Designing a Minibinder for an Anti-Sigma Factor Antagonist

The target is an anti-sigma factor antagonist from Bacteroidota, or possibly one domain of it. Its site is largely helical, a surface of leucines and isoleucines accompanied by small hydroxyl side chains and positively charged residues.

Target sequence: MDFSFKAHNAHTGTFHLKGNLIGETDGINITESFMEQLEQGIRNVILDLSELQHINSSGLGVFITLLTKARKVGGEVMLAGPSDYIQNLLMITKLNTIFHIHGSEAEALSSLST

The binder is a 75-residue protein with three helices.

Starting sequence: NHISRRRLQTIKILADLLVKLKGEDDNELMIRILENFVEIAERIRGQSPDDEEVRRRAEEVIRRLREEIEKLRAQ

In silico complex, binder last:
Amino acid sequence: MDFSFKAHNAHTGTFHLKGNLIGETDGINITESFMEQLEQGIRNVILDLSELQHINSSGLGVFITLLTKARKVGGEVMLAGPSDYIQNLLMITKLNTIFHIHGSEAEALSSLST
Amino acid sequence: NHISRRRLQTIKILADLLVKLKGEDDNELMIRILENFVEIAERIRGQSPDDEEVRRRAEEVIRRLREEIEKLRAQ
């Protein structure tokens, strides 16, 4: 699993996830990077899922871990661009009621503005 | 059936991962997620009246989930 990060301003950024999030260790590097961004002041984090190919129970656990880390410092995590496959997994676990889900990164960014 | 057993296994794995998130973690969030999992397991049990294995697995999952919820509420 690979990822990149883009800051939009001092408090908001996007992690772009690529490949597979299925192994217990696939989330270690992104979790470390996520915590670093929170330390630098990022509070609103978008996880762009549009290039994520495969995810399982362990991968969903990574999303929950990231959400708990953000909420501990008063931040939030949004999911953007899930495939139909990922959207179905979120729905059958009812995680679609826990995460704010947008069709795209642009829509997630717009939701932060009035 | 195997779809129901897979769904129960998915929420069990997620619940086990969540229980390992302890300390100053957001208990309110964890309880919300685990309560959703109870609802899912209850629905699977209700939709599988003739599948004793699914019913038994669902009942075990429900019991374990409720125990973890009570632990979180006591903190």

At the outset, the binder's first helix lays I13, L14, L18 and L21 against target S57, L60, I64, T65 and T93. Its second helix covers the region around target T93 and I98, while binder D26 and E39 form salt bridges with target R71 and K94, respectively.

All structures and outcomes here are computed, and none has been confirmed by experiment. Each candidate makes swaps in the incumbent, the best binder so far, and is compared with it. Swaps carry forward only when a candidate becomes the incumbent.

Given E24D/M30K/E39K, predicted binding drops sharply. No reliable pose emerges. Binder E24 and M30 only graze the target in the incumbent, whereas E39 pairs with target K94. Turning that attraction into repulsion is a plausible cause, although the swaps are not separated.

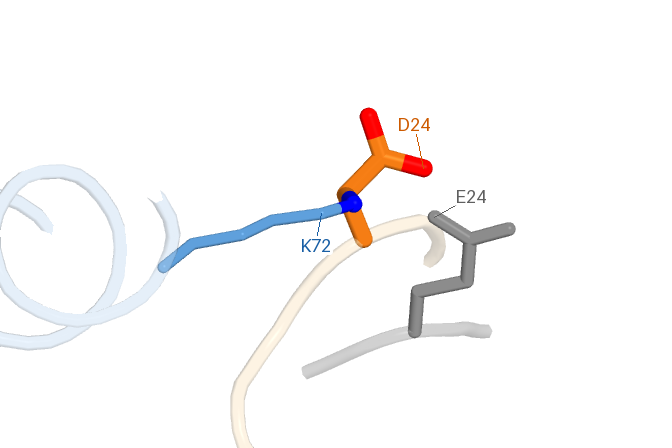
E24D is shown near target K72, with the old side chain gray, the new one orange and the target blue. Only one of the repeated predictions is pictured each time, with dashes for its possible hydrogen bonds; some don't hold up in repeat predictions, and the text doesn't count them.

With T10R/D16E installed, the binder is expected to prove far inferior. Its placement becomes uncertain. Both swaps lie in the first helix, where D16 makes no lasting contact and T10 skims target S57 and T93. A long, charged arginine may fit poorly in the threonine's place.

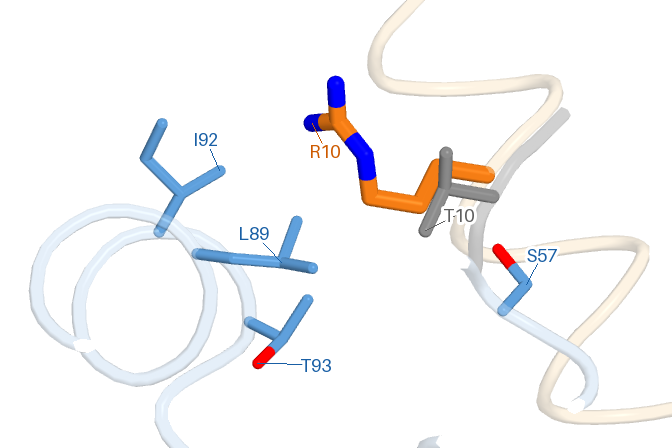
T10R is shown with target S57, L89, I92 and T93.

For M30S/I33W, modelled affinity shows a steep decline from the incumbent. In the second helix, serine gives up the methionine's faint contact, while tryptophan keeps target I98 and adds I64. The binder shifts, however, and its L14 leaves target L60 and T93. The large ring may gain its packing at the first helix's expense.

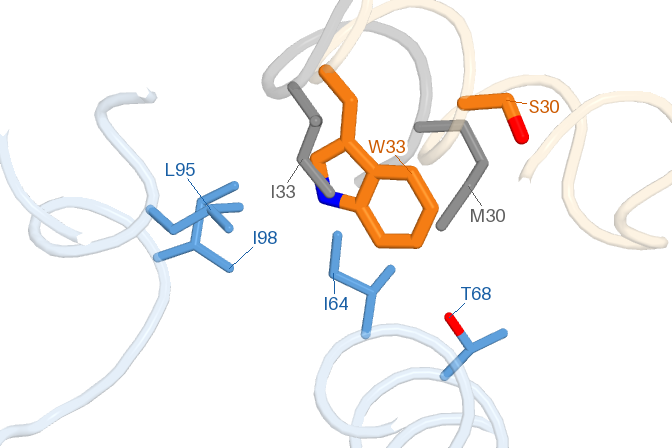
I33W and M30S are shown with target I64, T68, L95 and I98.

L14W/N36M sends predicted binding strongly downward. In the incumbent, binder L14 nestles among target S57, L60 and T93, and binder N36 hydrogen-bonds to target T97. Tryptophan may crowd the first spot, and methionine lacks the amide used at the second, but there is no trustworthy pose to check either idea.

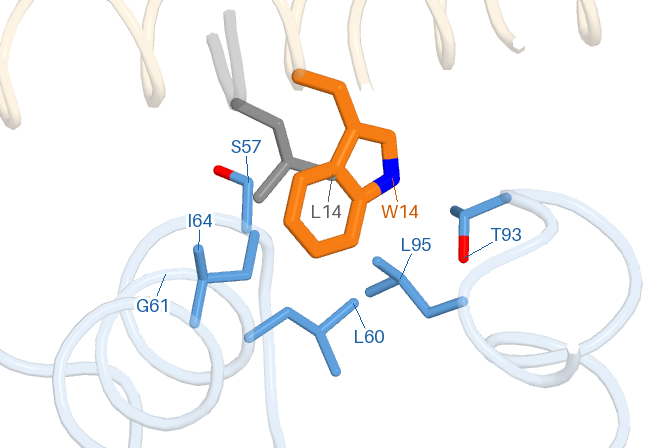
L14W is shown with target S57, L60, I64 and T93.

E24Q/L29R/F37Y is computed to be strongly affinity-reducing. Binder Q24 and Y37 gain hydrogen bonds to target R71 and the T93 backbone, respectively. Yet binder R29 abandons the leucine's packing against target L67 and R71, the pose moves, and binder D26 loses its salt bridge. A positive charge introduced beside target R71 may cost more than the new bonds return.

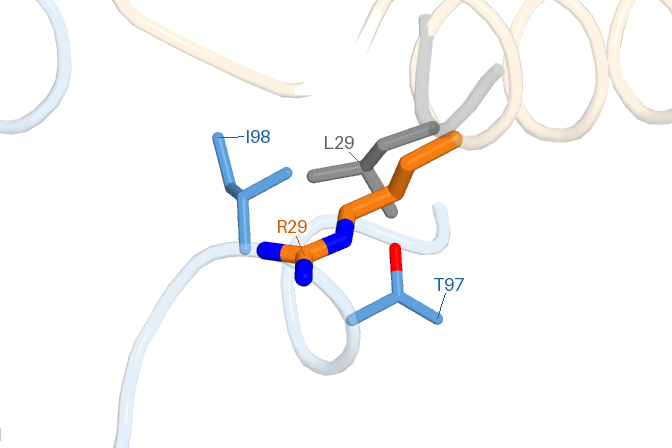
L29R is shown with target T97 and I98, the old binder overlaid on the new pose.

Given L14F/R32I/I40D, modelled binding falls steeply. The complex cannot be placed with confidence. The swaps enlarge the packed L14, remove the arginine that bonds to the backbone of target T97, and put a carboxylate where isoleucine rests on target T93 and K94. Any of these could contribute.

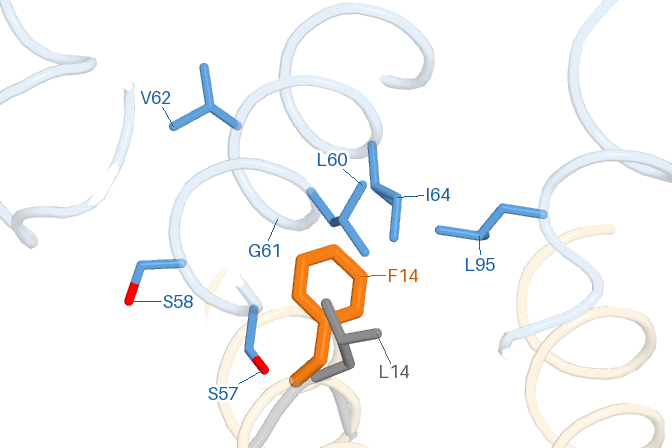
L14F is overlaid on the earlier pose, near target S57, L60, G61 and I64.

With L14V/M30I, the candidate is predicted to be a much poorer binder. Valine retains target S57 but no longer reaches L60 or T93, suggesting that it is too short, and binder I30 makes no steady contact. Farther away, binder D26 and N36 lose their polar links to target R71 and T97.

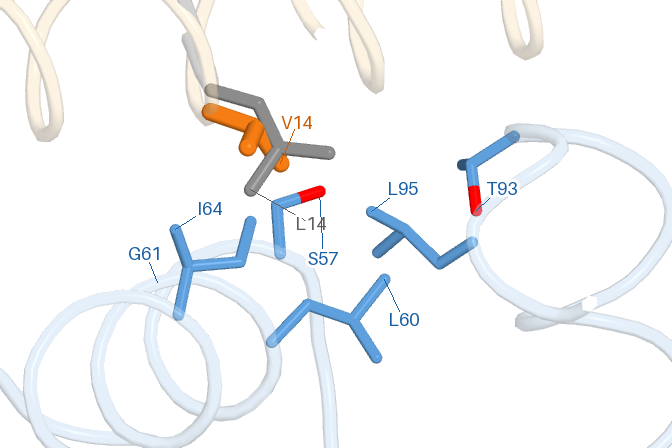
L14V is shown with target S57, L60 and T93.

I13L/N36E/I40E brings a large decline in computed affinity. No dependable pose results. Glutamates near target K94 might seem complementary, but these replace an asparagine bonded to target T97 and an isoleucine packed against target T93 and K94. The cost of burying charge may outweigh the attraction.

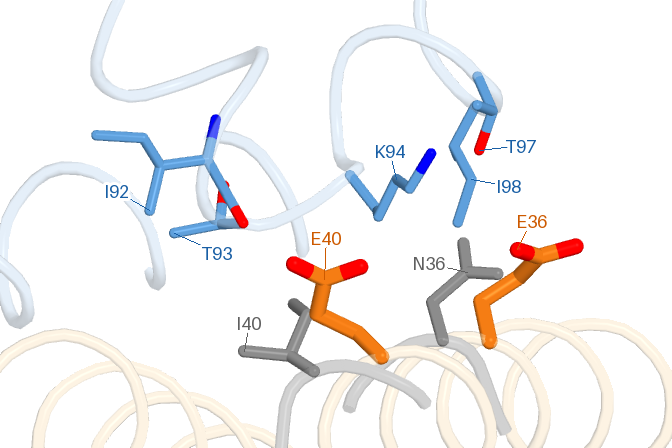
I40E and N36E are shown with target T93, K94 and T97.

E60S/R64K moves predicted binding in no clear direction. Both positions lie on the binder's third helix and have no lasting contact with the target before or after. The starting design remains the incumbent.

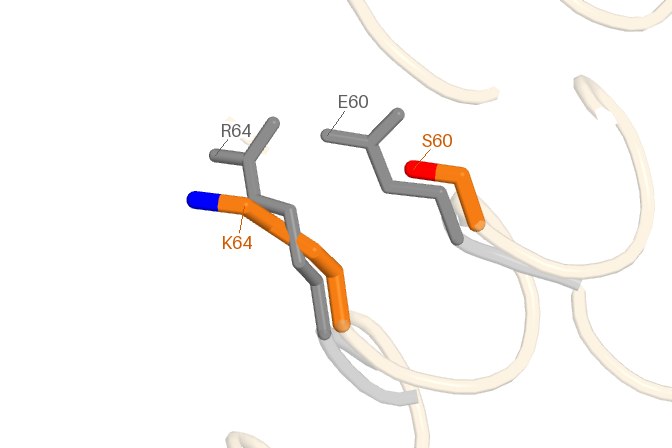
E60S and R64K are shown, with no target residue close enough to draw.

L21E/I33F is modelled as strongly affinity-reducing. Phenylalanine extends the packing at binder position 33 from target I98 to I64 and L95 as well, but glutamate only brushes target T65, where leucine had rested. Binder D26 also loses its salt bridge, and F37 its contact with target T93. A local gain in packing appears not to offset these losses.

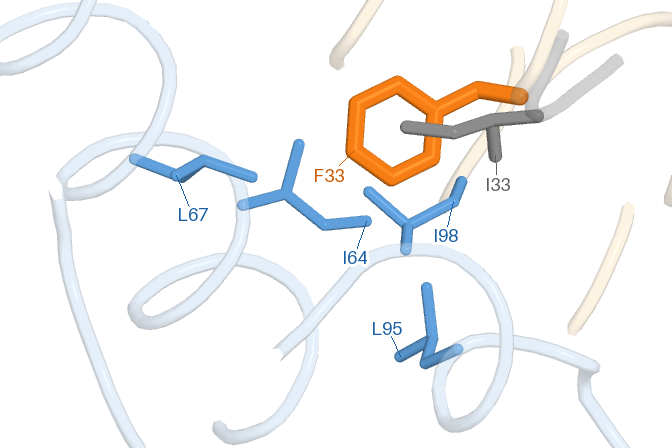
I33F is shown with target I64, L67, L95 and I98.

Given I13L/K20Q/V61L, predicted binding rises. The swapped residues' own contacts do not explain this: binder L13 touches target S57 more lightly than isoleucine did, and positions 20 and 61 remain without steady contact. Elsewhere, binder I11 gains target T93 and binder L14 and I33 gain target I64, while binder L21 leaves target T65. The helices may be settling a little differently. All three swaps enter the new incumbent.

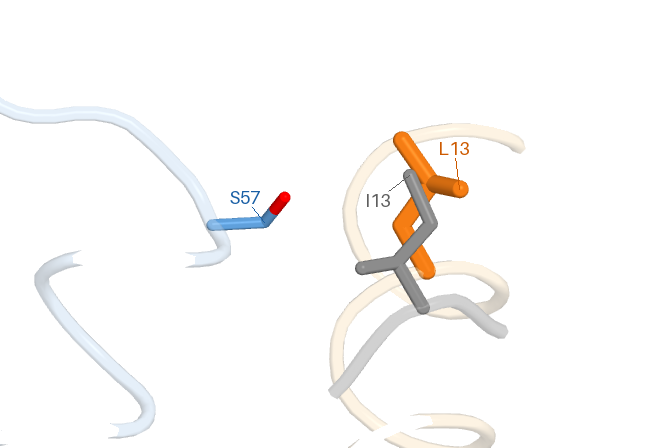
I13L is shown with target S57.

With Q9F/G23K installed, the binder is expected to prove far superior. Binder Q9 had no steady partner, but phenylalanine packs against target L89 and I92, a nonpolar patch well suited to a ring. The pose shifts, seating binder L13 on target S57, I92 and T93, while binder L14 releases target L60 and I64. Binder K23 makes no steady contact, so F9 is the likelier contributor, though it is not tested alone. Both swaps carry forward.

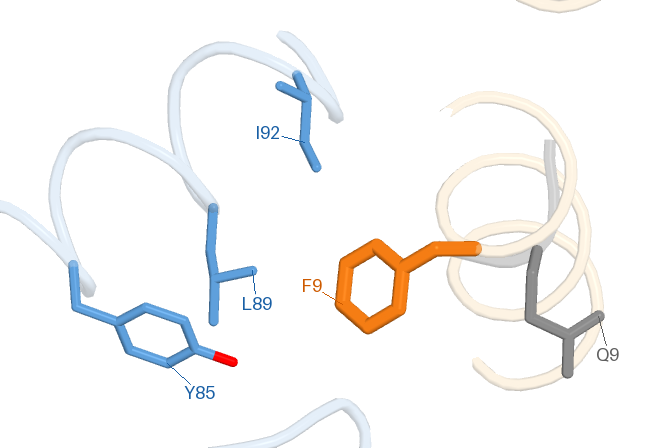
Q9F is shown with target Y85, L89 and I92, the old binder overlaid on the new pose.

For L13I/Q20K, predicted affinity declines far below the new incumbent's. Both swaps restore starting residues. Isoleucine keeps only target S57, and lysine loses the hydrogen bond that binder Q20 now makes to that residue's backbone. The binder moves and its F9 leaves target L89 and I92, suggesting that the ring depends on support along the first helix.

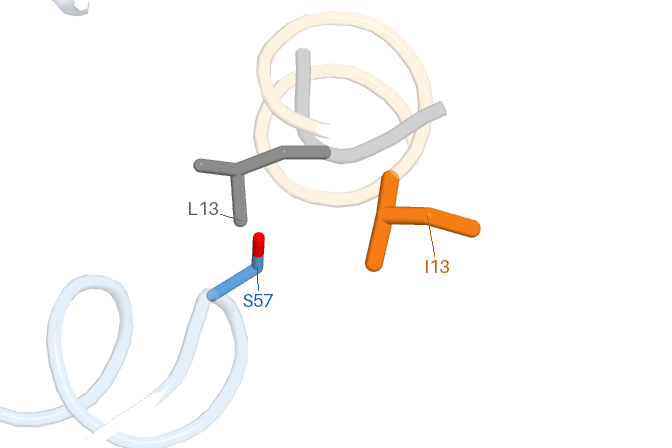
L13I is shown with target S57, the old binder overlaid on the new pose.

L13N/I40T turns computed binding sharply downward. Asparagine merely grazes target S57, and threonine retains little of the packing that binder I40 made with target T93 and K94. Again the pose changes and binder F9 loses its patch. These polar side chains probably cover the surface less well than the hydrocarbons they replace.

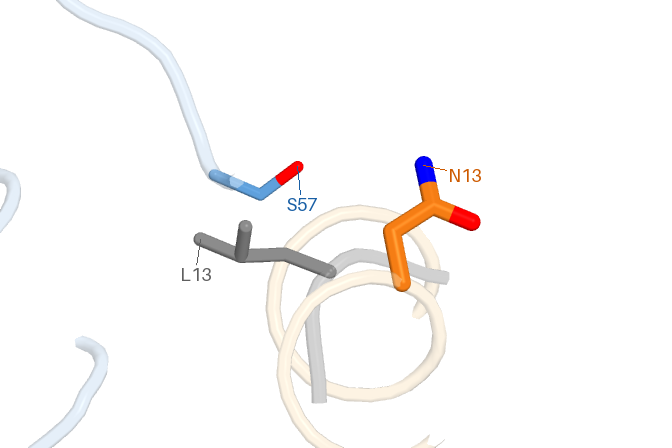
L13N is shown with target S57, the old binder overlaid on the new pose.

L13I/Q20L/L61V is predicted to be roughly affinity-neutral, and the incumbent stays. Binder I13 makes only light contacts, L20 cannot form the glutamine's hydrogen bond, and V61 stays out of the interface. Here, however, the pose holds, and binder D16 gains a hydrogen bond to target S57 that may compensate. Neither L13 nor Q20 is therefore indispensable to the binder.

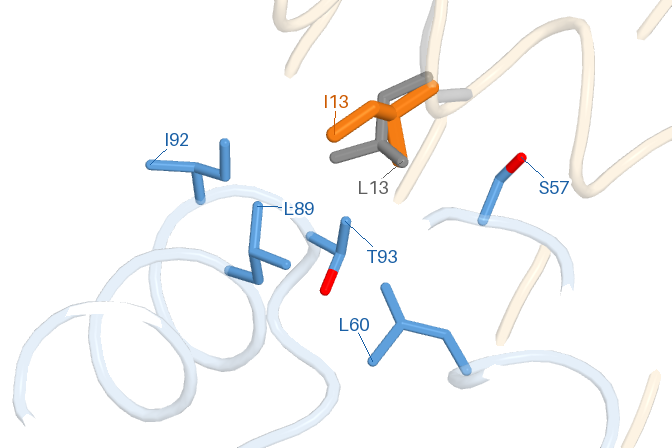
L13I is shown with target S57, L60, L89, I92 and T93.

Given E24Q/D25Y, modelled binding drops greatly. In the incumbent's loop, E24 hydrogen-bonds to target T65 and T68, and D25 pairs with target K72. Glutamine scarcely meets those threonines, while tyrosine trades the salt bridge for packing on target I64, T65 and T68 and a bond to T65. The binder shifts and its distant F9 disengages, so the acidic loop may help position the whole helix.

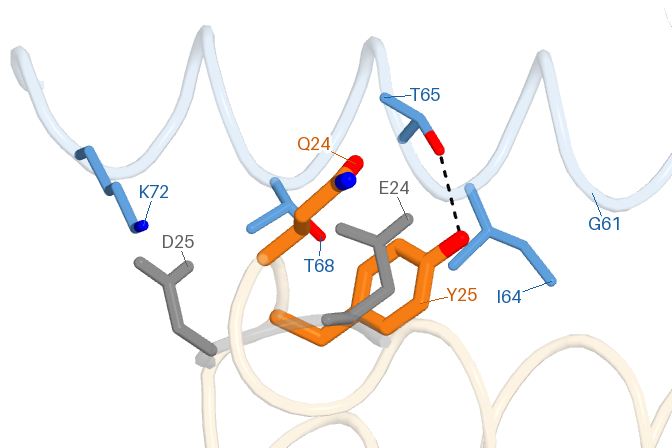
D25Y and E24Q are shown with target I64, T65, T68 and K72.

With L13I/K22A, the candidate is predicted to be a far weaker binder. Binder position 22 has no steady contact in either form. Isoleucine loses target I92 and T93, and as the pose moves, binder F9 comes off its patch. Branching near the backbone may make isoleucine a less dependable fit, tolerated alongside Q20L/L61V but not here, though an indirect effect of K22A remains possible.

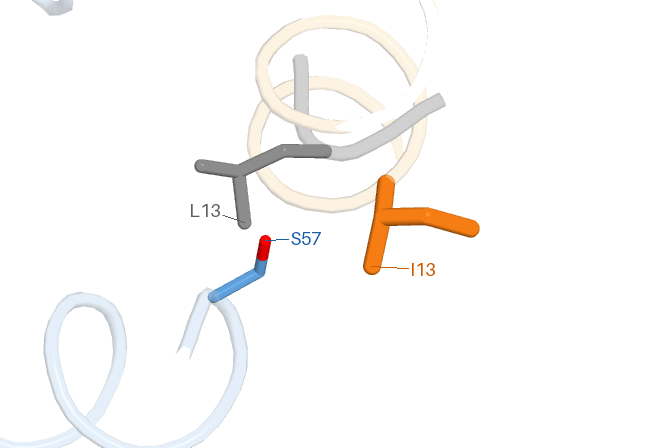
L13I is shown beside target S57, the old binder overlaid on the new pose.

E24T/L29Y/I33W gives a large decline in expected affinity. The short threonine loses the hydrogen bonds to target T65 and T68. Tyrosine keeps target R71 but loses L67, which tryptophan picks up in place of target L95. Binder Q20 and D25 also lose their polar links. Lost reach in the loop and added bulk in the second helix may both matter.

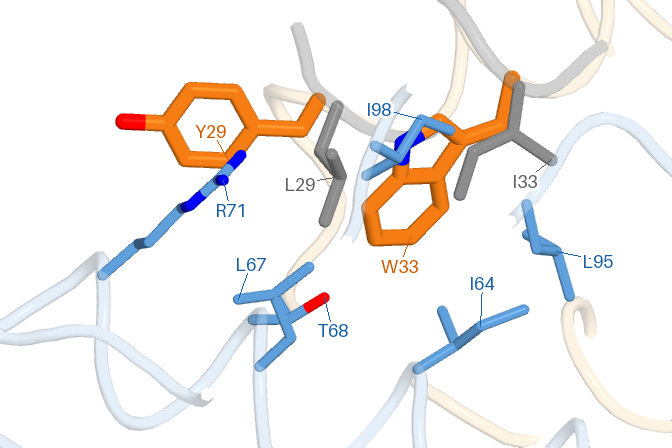
I33W and L29Y are shown with target I64, L67, R71, L95 and I98.

L17N/E28Q takes predicted binding steeply downward. Binder L17 lies against target S57 and L60, whereas asparagine only brushes target S57 and S58. The pose shifts and binder F9 is dislodged. Since binder E28 had only a marginal contact with target R71 to lose, removing the leucine is the more probable cause.

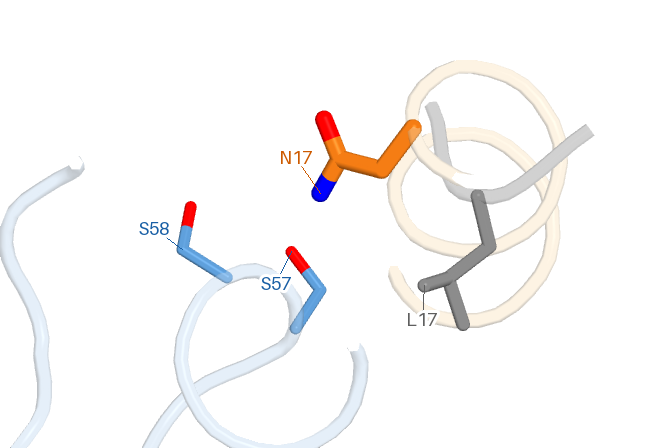
L17N is shown with target S57 and S58, the old binder overlaid on the new pose.

The best design overall carries Q9F/I13L/K20Q/G23K/V61L. It is predicted to bind far better than the start, and its interface is modelled with confidence.

Final sequence: NHISRRRLFTIKLLADLLVQLKKEDDNELMIRILENFVEIAERIRGQSPDDEEVRRRAEELIRRLREEIEKLRAQ

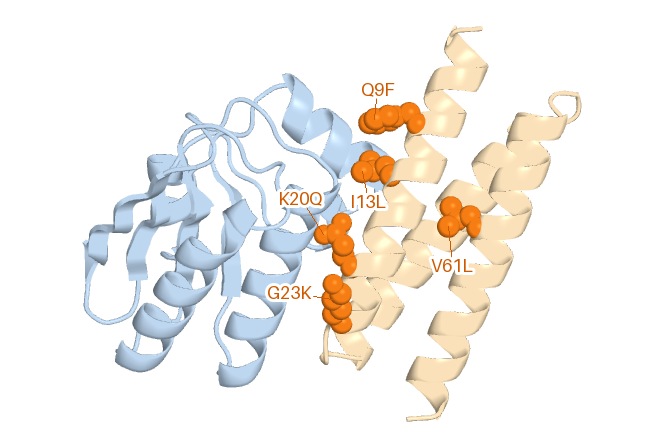
The final complex is shown with the target pale blue, the binder pale orange and the side chains that differ from the start as orange spheres.

For this target, the predictions favor a hydrophobic ridge on the binder's first helix: an aromatic ring at position 9 for target L89 and I92, and leucines at 13, 14, 17 and 21 spanning target I92, T93, S57, L60 and I64. On the second helix, they favor aliphatic side chains at 29, 33 and 40, facing target L67, I98 and T93, with binder F37 alongside. Polar partners border this core. Binder E24 meets target T65 and T68, binder N36 meets target T97, and acids at binder positions 25, 26 and 39 answer target K72, R71 and K94. The bond from binder Q20 to target S57 appears replaceable, and the third helix tolerates the swaps tried there.

Because the swaps come in groups, the cautions are inferences. The predictions favor avoiding polar or charged replacements in the hydrophobic core, aromatic bulk at binder positions 14, 29 and 33, a shorter side chain at 14, and loss of the bordering acids. They also favor keeping the whole binder seated, with F9 on its nonpolar patch, over gaining a contact in any one place.